Charged and polar groups give up water when a binder covers them, and they need suitable partners in return. That is the problem at this site on a Clostridium SMI1 / KNR4 family protein, where many carboxylates and a few lysines lie among hydrophobic side chains. The binder is an antibody Fv. All structures and binding effects here are computed, not measured.

Target sequence: MLDIEKRLNIKFPKEYIDFINNIDAINGKKIILLDEEENKVIKNFLSLDEEIEDSIIQIYNEYRNIMLEGVIPIATTEDEDYICLYYETDRENLLKVIIWSYELALDQYGEGMFSVSNSFSEFIEKLLIE

Starting design: VH: EVQLQESGPSLVKPSQTLSLTCSVTGDSITNGSWSWIRKFPGNKLEYMGYITRLGRTHYHPSLKSRISITRDTSKNQYYLQLNSVTTEDTATYYCARLYGAYWGQGTSVTVSS VL: DIVLTQSPATLSVTPGDSVSLSCRASQSIFIMLHWYQQKSHESPRLLIKYAEQLQSGIPSRFSGSGSGTDFTLSINSVETEDFGMYFCQQSDVRHPTFGGGTKLEIK

Modelled complex:
């Protein structure tokens, strides 16, 4: 179990871990999340390393009071939305990959969430890497 | 307490532009996202579009070519313009906060010659 | 567009009856489904957020259930003040859509 998984009380999907461990292979490339209404350019994936600025832990702690419980940010977009993993209450089962939009979120919980995919593998299938 | 009030004409001629104003009290419009919704005769609701707290707009695809939502933060108002109206645009128009907590009373608009 | 299909279109009941209203989405919208009530001559009122979250000030006789594509609004022991229109609305994508509505009317 990764140290960050203990800190967040979750288990990351294997597919996400495989992807993030190989992120250097696509470093410098433009990553586009394809969507029927509006494609999103991914700015960067948040670091698993807790001591790096713009890490998953730092962003999670910053927005904890306005994201729904079980929402874990893993990437940012150029228009400053967050790509997140959304977990059920047991924290071991990923329910969805979502976008969370701070621009649209105003109350303490849940506003500004949009579905992306039902799994991390499906999320990867929606990426265009140039 | 946040309150919204629509204002504008109740009768508009076909091919003209429908212009409505939503006046917001009790909060700054920069603290939320604000929408226009209409109810047709027969009780069908249509989400027309919204303007976000950062001033970005999102429109129903069928309306994109003729709708505009804008705001004036100094007046704490936001606006609907709907160009080239037809009798099918006859409806009650509501302004509302995007996530449903606050709605105006609605304003009835008839498009007729 | 995500299409929300509400059924029945009209539901005629006697006060005291318990009823269920259906909303079905054309694709999975997870829990991103909300319920509104609109009484005659009034603005819509939000009843339930995210399929099941009863909003403050809404009587406990209202409840919601479902996820994915099939959602239900239940009213336990309908009161005379409950007659009117009921709409579901999805927020799963950036442009929300409403269902066609269910009219709850007195028998």
């Amino acid at each position: 179990m990764l140290d960050i998984e203990k800190r967040l009380n979750i288990k990351f999907p294997k597919e996400y871990i495989d992807f993030i461990n190989n992120i250097d292979a696509i470093n410098g490339k433009k990553i586009i999340l394809l969507d029927e209404e509006e494609n999103k350019v991914i700015k960067n994936f948040l670091s698993l390393d807790e001591e790096i600025e713009d890490s998953i832990i730092q962003i999670y702690n910053e927005y904890r009071n306005i994201m729904l419980e079980g929402v874990i940010p893993i990437a940012t977009t150029e228009d400053e939305d967050y790509i997140c993993l959304y977990y059920e209450t047991d924290r071991e089962n990923l329910l969805k990959v979502i976008i969370w939009s701070y621009e649209l979120a105003l109350d303490q919980y849940g506003e500004g969430m949009f579905s992306v995919s039902n799994s991390f593998s499906e999320f990867i299938e929606k990426l265009l890497i140039e | 307490e946040v309150q919204l009030q629509e204002s504008g004409p109740s009768l508009v001629k076909p091919s003209q532009t429908l212009s409505l104003t939503c006046s917001v009290t009790g909060d700054s419009i920069t603290n939320g996202s604000w929408s226009w919704i209409r109810k047709f005769p027969g009780n069908k609701l249509e989400y027309m579009g919204y303007i976000t707290r950062l001033g970005r707009t999102h429109y129903h695809p069928s309306l994109k070519s003729r709708i505009s939502i804008t705001r004036d933060t100094s007046k704490n108002q936001y606006y609907l313009q709907l160009n080239s109206v037809t009798t099918e645009d006859t409806a009650t128009y509501y302004c509302a906060r995007l996530y449903g907590a606050y709605w105006g009373q609605g304003t009835s608009v008839t498009v007729s010659s | 567009d995500i299409v929300l299909t509400q059924s029945p279109a009209t539901l005629s009941v006697t006060p005291g009856d318990s009823v269920s209203l259906s909303c079905r989405a054309s694709q999975s919208i997870f829990i991103m489904l909300h319920w509104y009530q609109q009484k005659s001559h009034e603005s819509p009122r939000l009843l339930i957020k995210y399929a099941e979250q009863l909003q403050s000030g809404i009587p406990s006789r209202f409840s919601g259930s479902g996820s994915g594509t099939d959602f239900t609004l239940s009213i336990n022991s309908v009161e005379t003040e409950d007659f009117g229109m009921y709409f579901c609305q999805q927020s799963d994508v950036r442009h929300p859509t409403f269902g066609g509505g269910t009219k709850l009317e007195i028998k």

Numbering runs sequentially along each chain, not by an antibody scheme. Each round is compared with the working design, the best so far.

## Round 1: Light-chain 31 and 95

Problem: Light-chain Ile31 grazes target Tyr86, and light-chain His95 hydrogen-bonds to target Glu37. Does combining I31H and H95S hurt binding?

Solution: No, it is predicted to help, and both substitutions enter the working design. His31 rests against Tyr86 and hydrogen-bonds to target Glu111, which loses its salt bridge to light-chain Lys49. Ser95 bonds to Glu37 through both backbone and side chain. The added hydrogen bonds may explain the gain, but neither substitution can be credited alone.

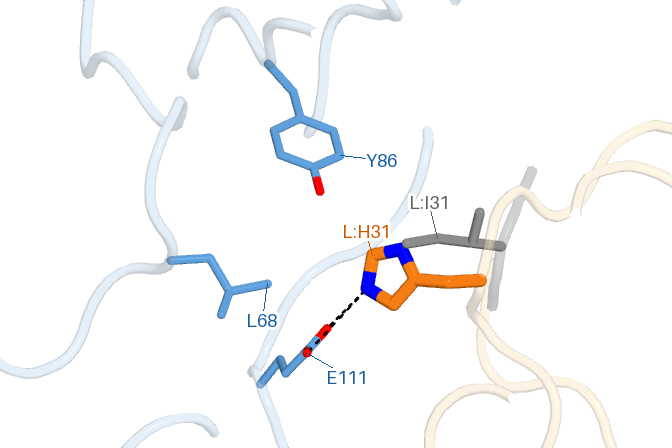
Light-chain I31H near target Leu68, Tyr86 and Glu111, with the old side chain gray, the new one orange and target residues blue. These views use one predicted model apiece and draw its polar contacts as dashes; some don't hold up in repeat predictions, and the text doesn't count them.

## Round 2: Heavy-chain 58

Problem: Heavy-chain His58 brushes target Glu38. What is the expected outcome of H58F?

Solution: Probably unchanged binding, so His58 stays. Phe58 only skims target Glu37, suggesting a peripheral position. Heavy-chain Arg56 gains salt bridges to target Asp79 and Asp81 without evident benefit.

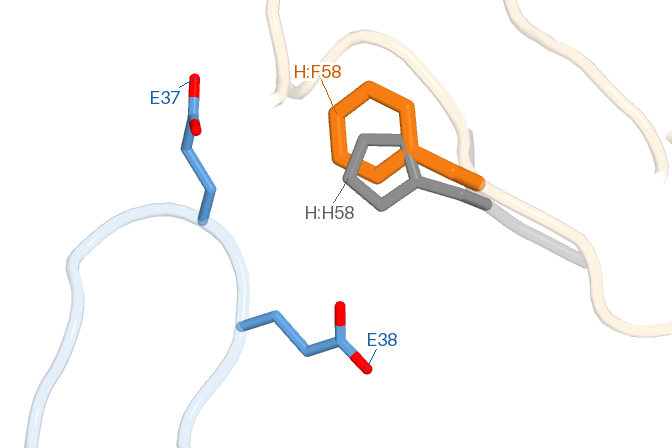
Heavy-chain H58F beside target Glu37 and Glu38.

## Round 3: Light-chain 92, asparagine

Problem: In CDR-L3, light-chain Asp92 forms a salt bridge with target Lys96, plus backbone and side-chain hydrogen bonds with target Ser115. Should D92N be carried forward?

Solution: No; it is predicted to undermine binding. Asn92 keeps the Ser115 bonds but cannot form the salt bridge, which probably contributes. Heavy-chain Tyr99 also loses contact with target Tyr109 and Gly110.

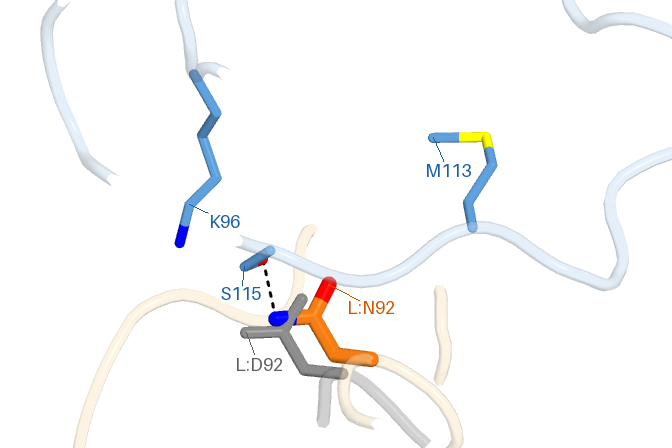
Light-chain D92N with target Lys96, Met113 and Ser115.

## Round 4: Light-chain 92, glutamine

Problem: Light-chain Asp92 still engages target Lys96 and Ser115. Does D92Q hurt binding?

Solution: Yes, predicted binding falls sharply, and Asp92 stays. Gln92 keeps the hydrogen bonds and presses against Ser115, but lacks the salt bridge. Extra length may compound the loss of charge.

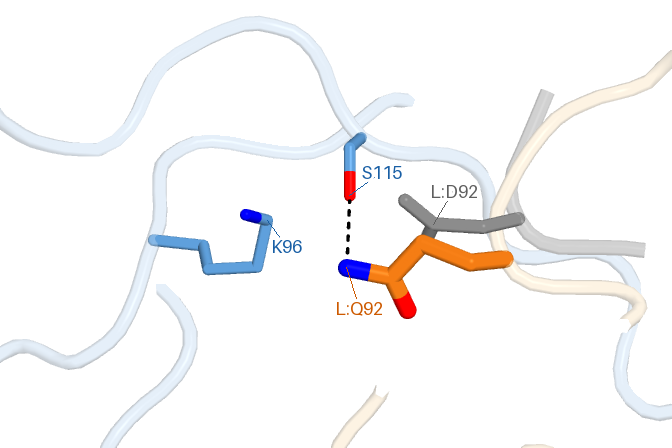
Light-chain D92Q with target Lys96 and Ser115.

## Round 5: Light-chain 92, glutamate

Problem: Light-chain D92E lengthens the acidic side chain that meets target Lys96 and Ser115. What outcome is expected?

Solution: Probably greatly diminished binding, so it is dropped. Glu92 retains the salt bridge and both hydrogen bonds, so lost contacts cannot explain this. Like glutamine, it adds packing against Ser115, and perhaps the extra methylene fits poorly.

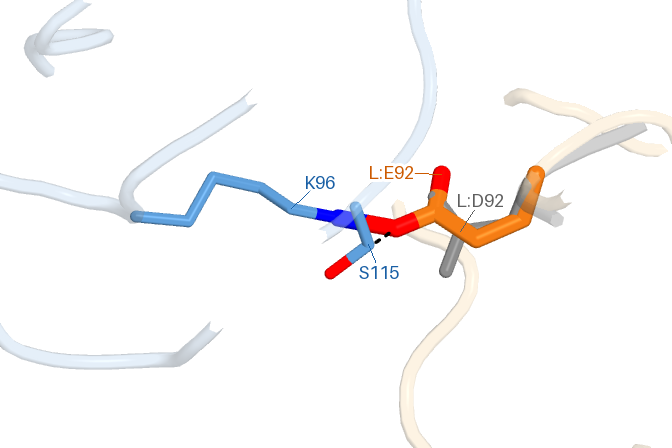
Light-chain D92E with target Lys96 and Ser115.

## Round 6: Light-chain 94

Problem: Light-chain Arg94 pairs with target Asp81, lies against target Phe114 and bonds through its backbone to target Glu37, but sits near the like charge of target Lys40. Should R94T be adopted?

Solution: No; it seems to weaken modelled binding. Thr94 touches Phe114 and hydrogen-bonds to Glu37, while heavy-chain Arg56 takes up Asp81. The original salt bridge is apparently worth more than relief from repulsion.

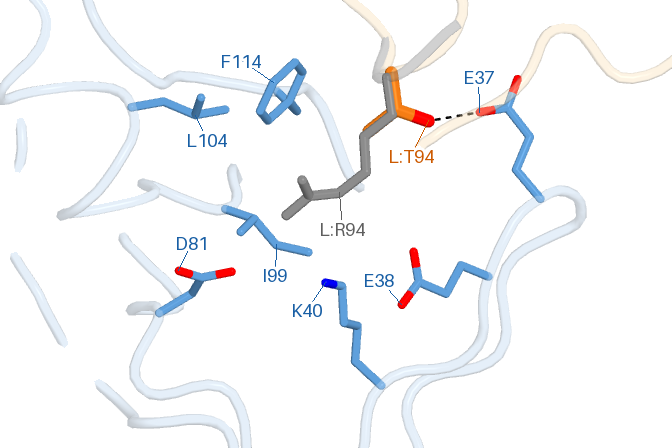
Light-chain R94T among target residues including Glu37, Lys40, Asp81 and Phe114.

## Round 7: Light-chain 92 and 93

Problem: Light-chain Asp92 holds target Lys96 and Ser115, while its neighbor Val93 scarcely reaches target Glu37 and Phe114. Does D92H with V93I hurt binding?

Solution: Yes, the predicted loss is large, and neither is kept. His92 touches Ser115 without the hydrogen bonds or salt bridge, Ile93 remains marginal, and light-chain His31 loses its bond to target Glu111. Earlier rounds make position 92 the likelier cause, though this pair cannot establish that.

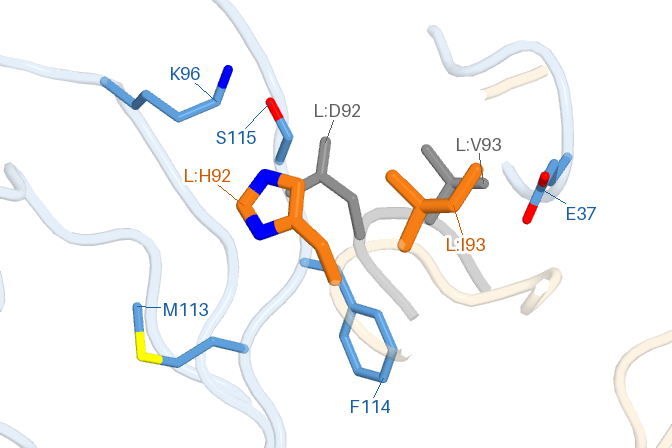
Light-chain D92H and V93I with target Glu37, Lys96, Phe114 and Ser115.

## Round 8: Heavy-chain 54, lysine

Problem: Heavy-chain Leu54, in CDR-H2, meets target Glu103 through packing and a backbone hydrogen bond. What is expected of L54K?

Solution: Probably unchanged binding, so Leu54 remains. Lys54 keeps both contacts and adds a salt bridge to target Glu80, which may only repay the cost of displacing water.

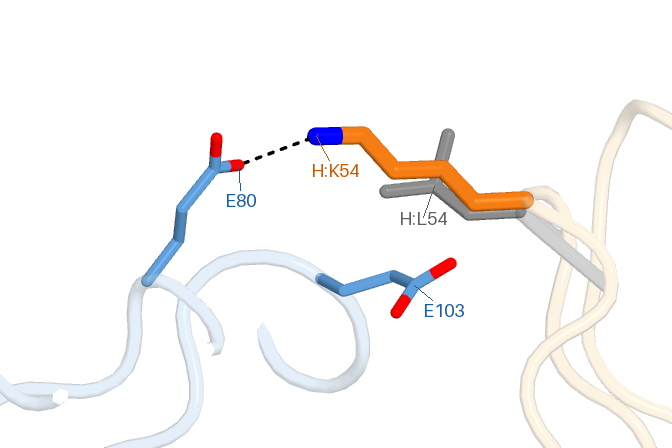
Heavy-chain L54K with target Glu80 and Glu103.

## Round 9: Light-chain 30, glutamine

Problem: Light-chain Phe30, in CDR-L1, leans on target Leu95 and Lys96. Should F30Q go forward?

Solution: It is optional; predicted binding seems unaffected, and the working design keeps Phe30. Gln30 reaches both residues and target Tyr86, suggesting that a ring is not essential here.

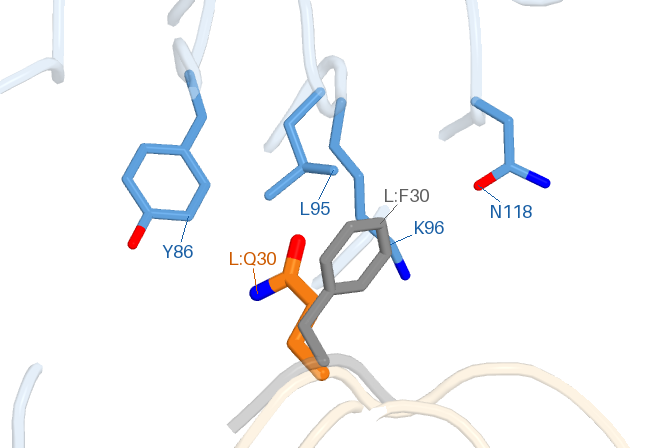
Light-chain F30Q with target Tyr86, Leu95, Lys96 and Asn118.

## Round 10: Light-chain 93 and 95

Problem: Light-chain Val93 lightly contacts target Glu37 and Phe114, and light-chain Ser95 hydrogen-bonds to Glu37. Does V93I with S95Y hurt binding?

Solution: Yes, computed binding worsens, and the pair is dropped. Ile93 only brushes Phe114, Tyr95 loses the Glu37 bonds, and light-chain Arg94 loses its backbone bond to that glutamate. Tyrosine may be too bulky, although its effect is not isolated.

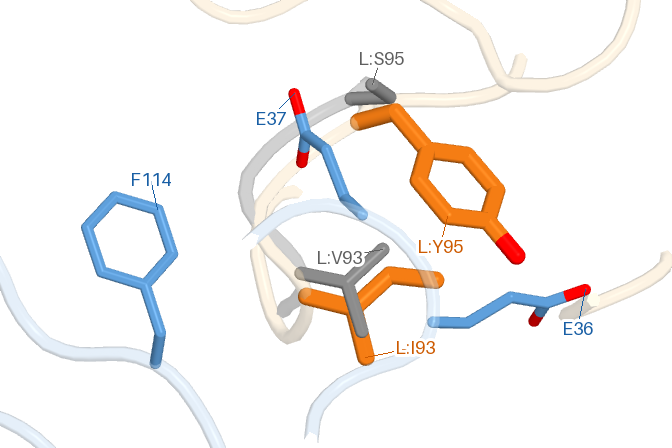
Light-chain S95Y and V93I with target Glu36, Glu37 and Phe114.

## Round 11: Light-chain 32

Problem: Light-chain Met32 lies against target Met113. What is the expected outcome of M32Q?

Solution: Probably improved binding, and it joins the working design. Gln32 preserves the packing and adds a hydrogen bond to the Met113 backbone. A similarly sized amide likely satisfies a polar group that methionine serves poorly.

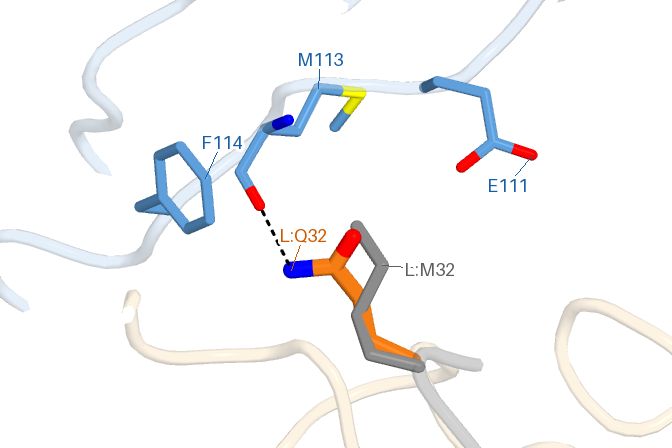
Light-chain M32Q with target Glu111, Met113 and Phe114.

## Round 12: Light-chain 30, methionine

Problem: Light-chain Phe30 now contacts target Tyr86, Lys96 and Met113. Should F30M be adopted?

Solution: Yes; it is predicted to boost binding and is kept. Met30 nestles against target Tyr86, Leu95 and Lys96. Glutamine reaches the same residues without benefit in round 9, so flexibility combined with hydrophobicity may be what counts, though the working design has since changed.

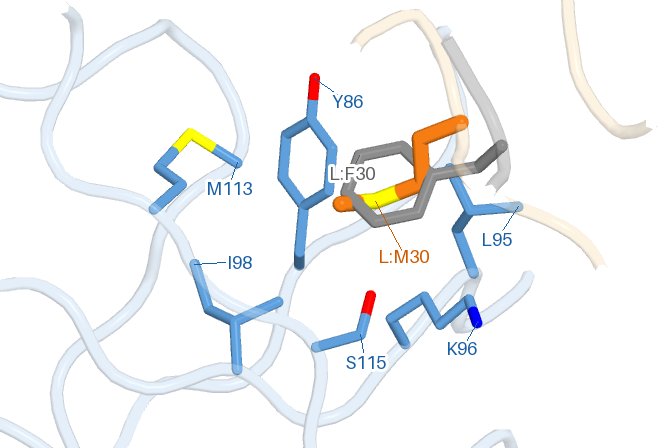
Light-chain F30M among target residues including Tyr86, Leu95, Lys96 and Met113.

## Round 13: Heavy-chain 33 and 50

Problem: Heavy-chain Ser33 grazes target Leu104 and Asp107, and heavy-chain Tyr50 skims target Leu104 and Phe114. Does S33G with Y50F hurt binding?

Solution: No, predicted binding is essentially unchanged, and neither is adopted. Gly33 makes a backbone hydrogen bond to Asp107, while Phe50 has no persistent target contact. Hydrogen bonds to target Tyr109 are lost elsewhere, so gains and losses may cancel.

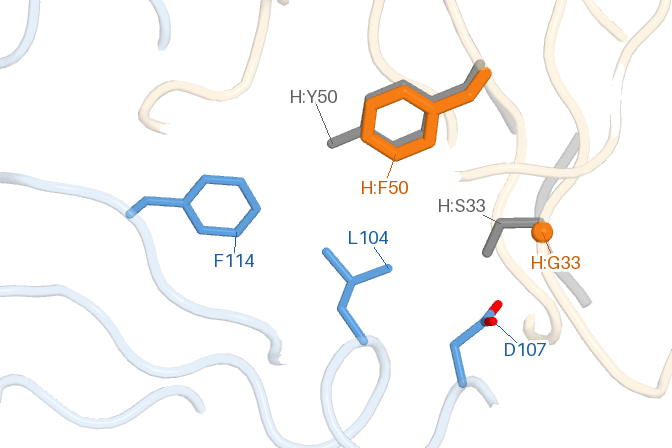
Heavy-chain S33G and Y50F with target Leu104, Asp107 and Phe114.

## Round 14: Heavy-chain 54, tyrosine

Problem: Heavy-chain Leu54 still touches target Glu103 and bonds to it through the backbone. What is expected of L54Y?

Solution: Probably unchanged binding, so the working design stands. Tyr54 makes the same contacts. Leucine, lysine and tyrosine may fare alike because the hydrogen bond does not need the side chain.

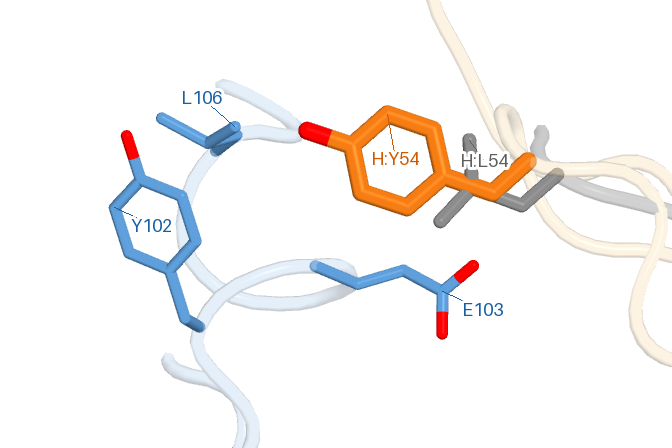
Heavy-chain L54Y with target Tyr102, Glu103 and Leu106.

## What this target wants

The best design carries light-chain F30M, I31H, M32Q and H95S. It is predicted to bind far better than the start, with a confidently modelled interface.

Final design: VH: EVQLQESGPSLVKPSQTLSLTCSVTGDSITNGSWSWIRKFPGNKLEYMGYITRLGRTHYHPSLKSRISITRDTSKNQYYLQLNSVTTEDTATYYCARLYGAYWGQGTSVTVSS VL: DIVLTQSPATLSVTPGDSVSLSCRASQSIMHQLHWYQQKSHESPRLLIKYAEQLQSGIPSRFSGSGSGTDFTLSINSVETEDFGMYFCQQSDVRSPTFGGGTKLEIK

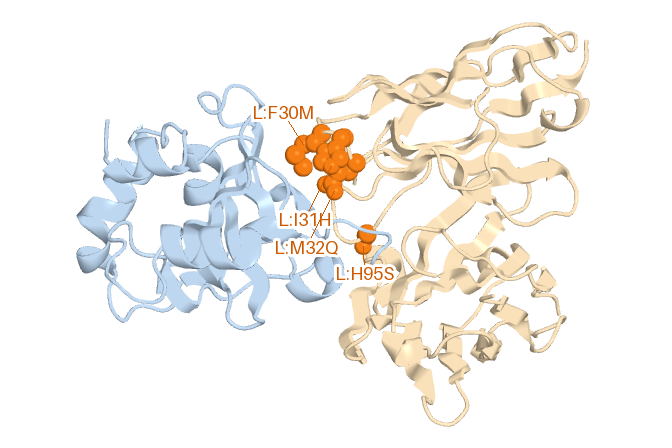
The final complex, with the target pale blue, the binder pale orange and the substituted side chains as orange spheres.

In light-chain CDR-L1, the predictions favor a flexible hydrophobic residue at 30 against target Tyr86, Leu95 and Lys96, and an amide at 32 for the target Met113 backbone. As a pair, they also favor light-chain His31 and Ser95, which hydrogen-bond to target Glu111 and Glu37 respectively.

They favor keeping light-chain Arg94 against target Asp81 and Phe114, and the short, acidic light-chain Asp92 against target Ser115, although its Lys96 salt bridge is absent from the final model. Longer or neutral residues at 92, threonine at 94 and probably bulk at 95 are best avoided.

The heavy chain holds target Glu103 through CDR-H2, and target Asp107 and Tyr109 through CDR-H3. The substitutions tried at heavy-chain 33, 50, 54 and 58 are tolerated but bring no predicted gain, even when they add salt bridges.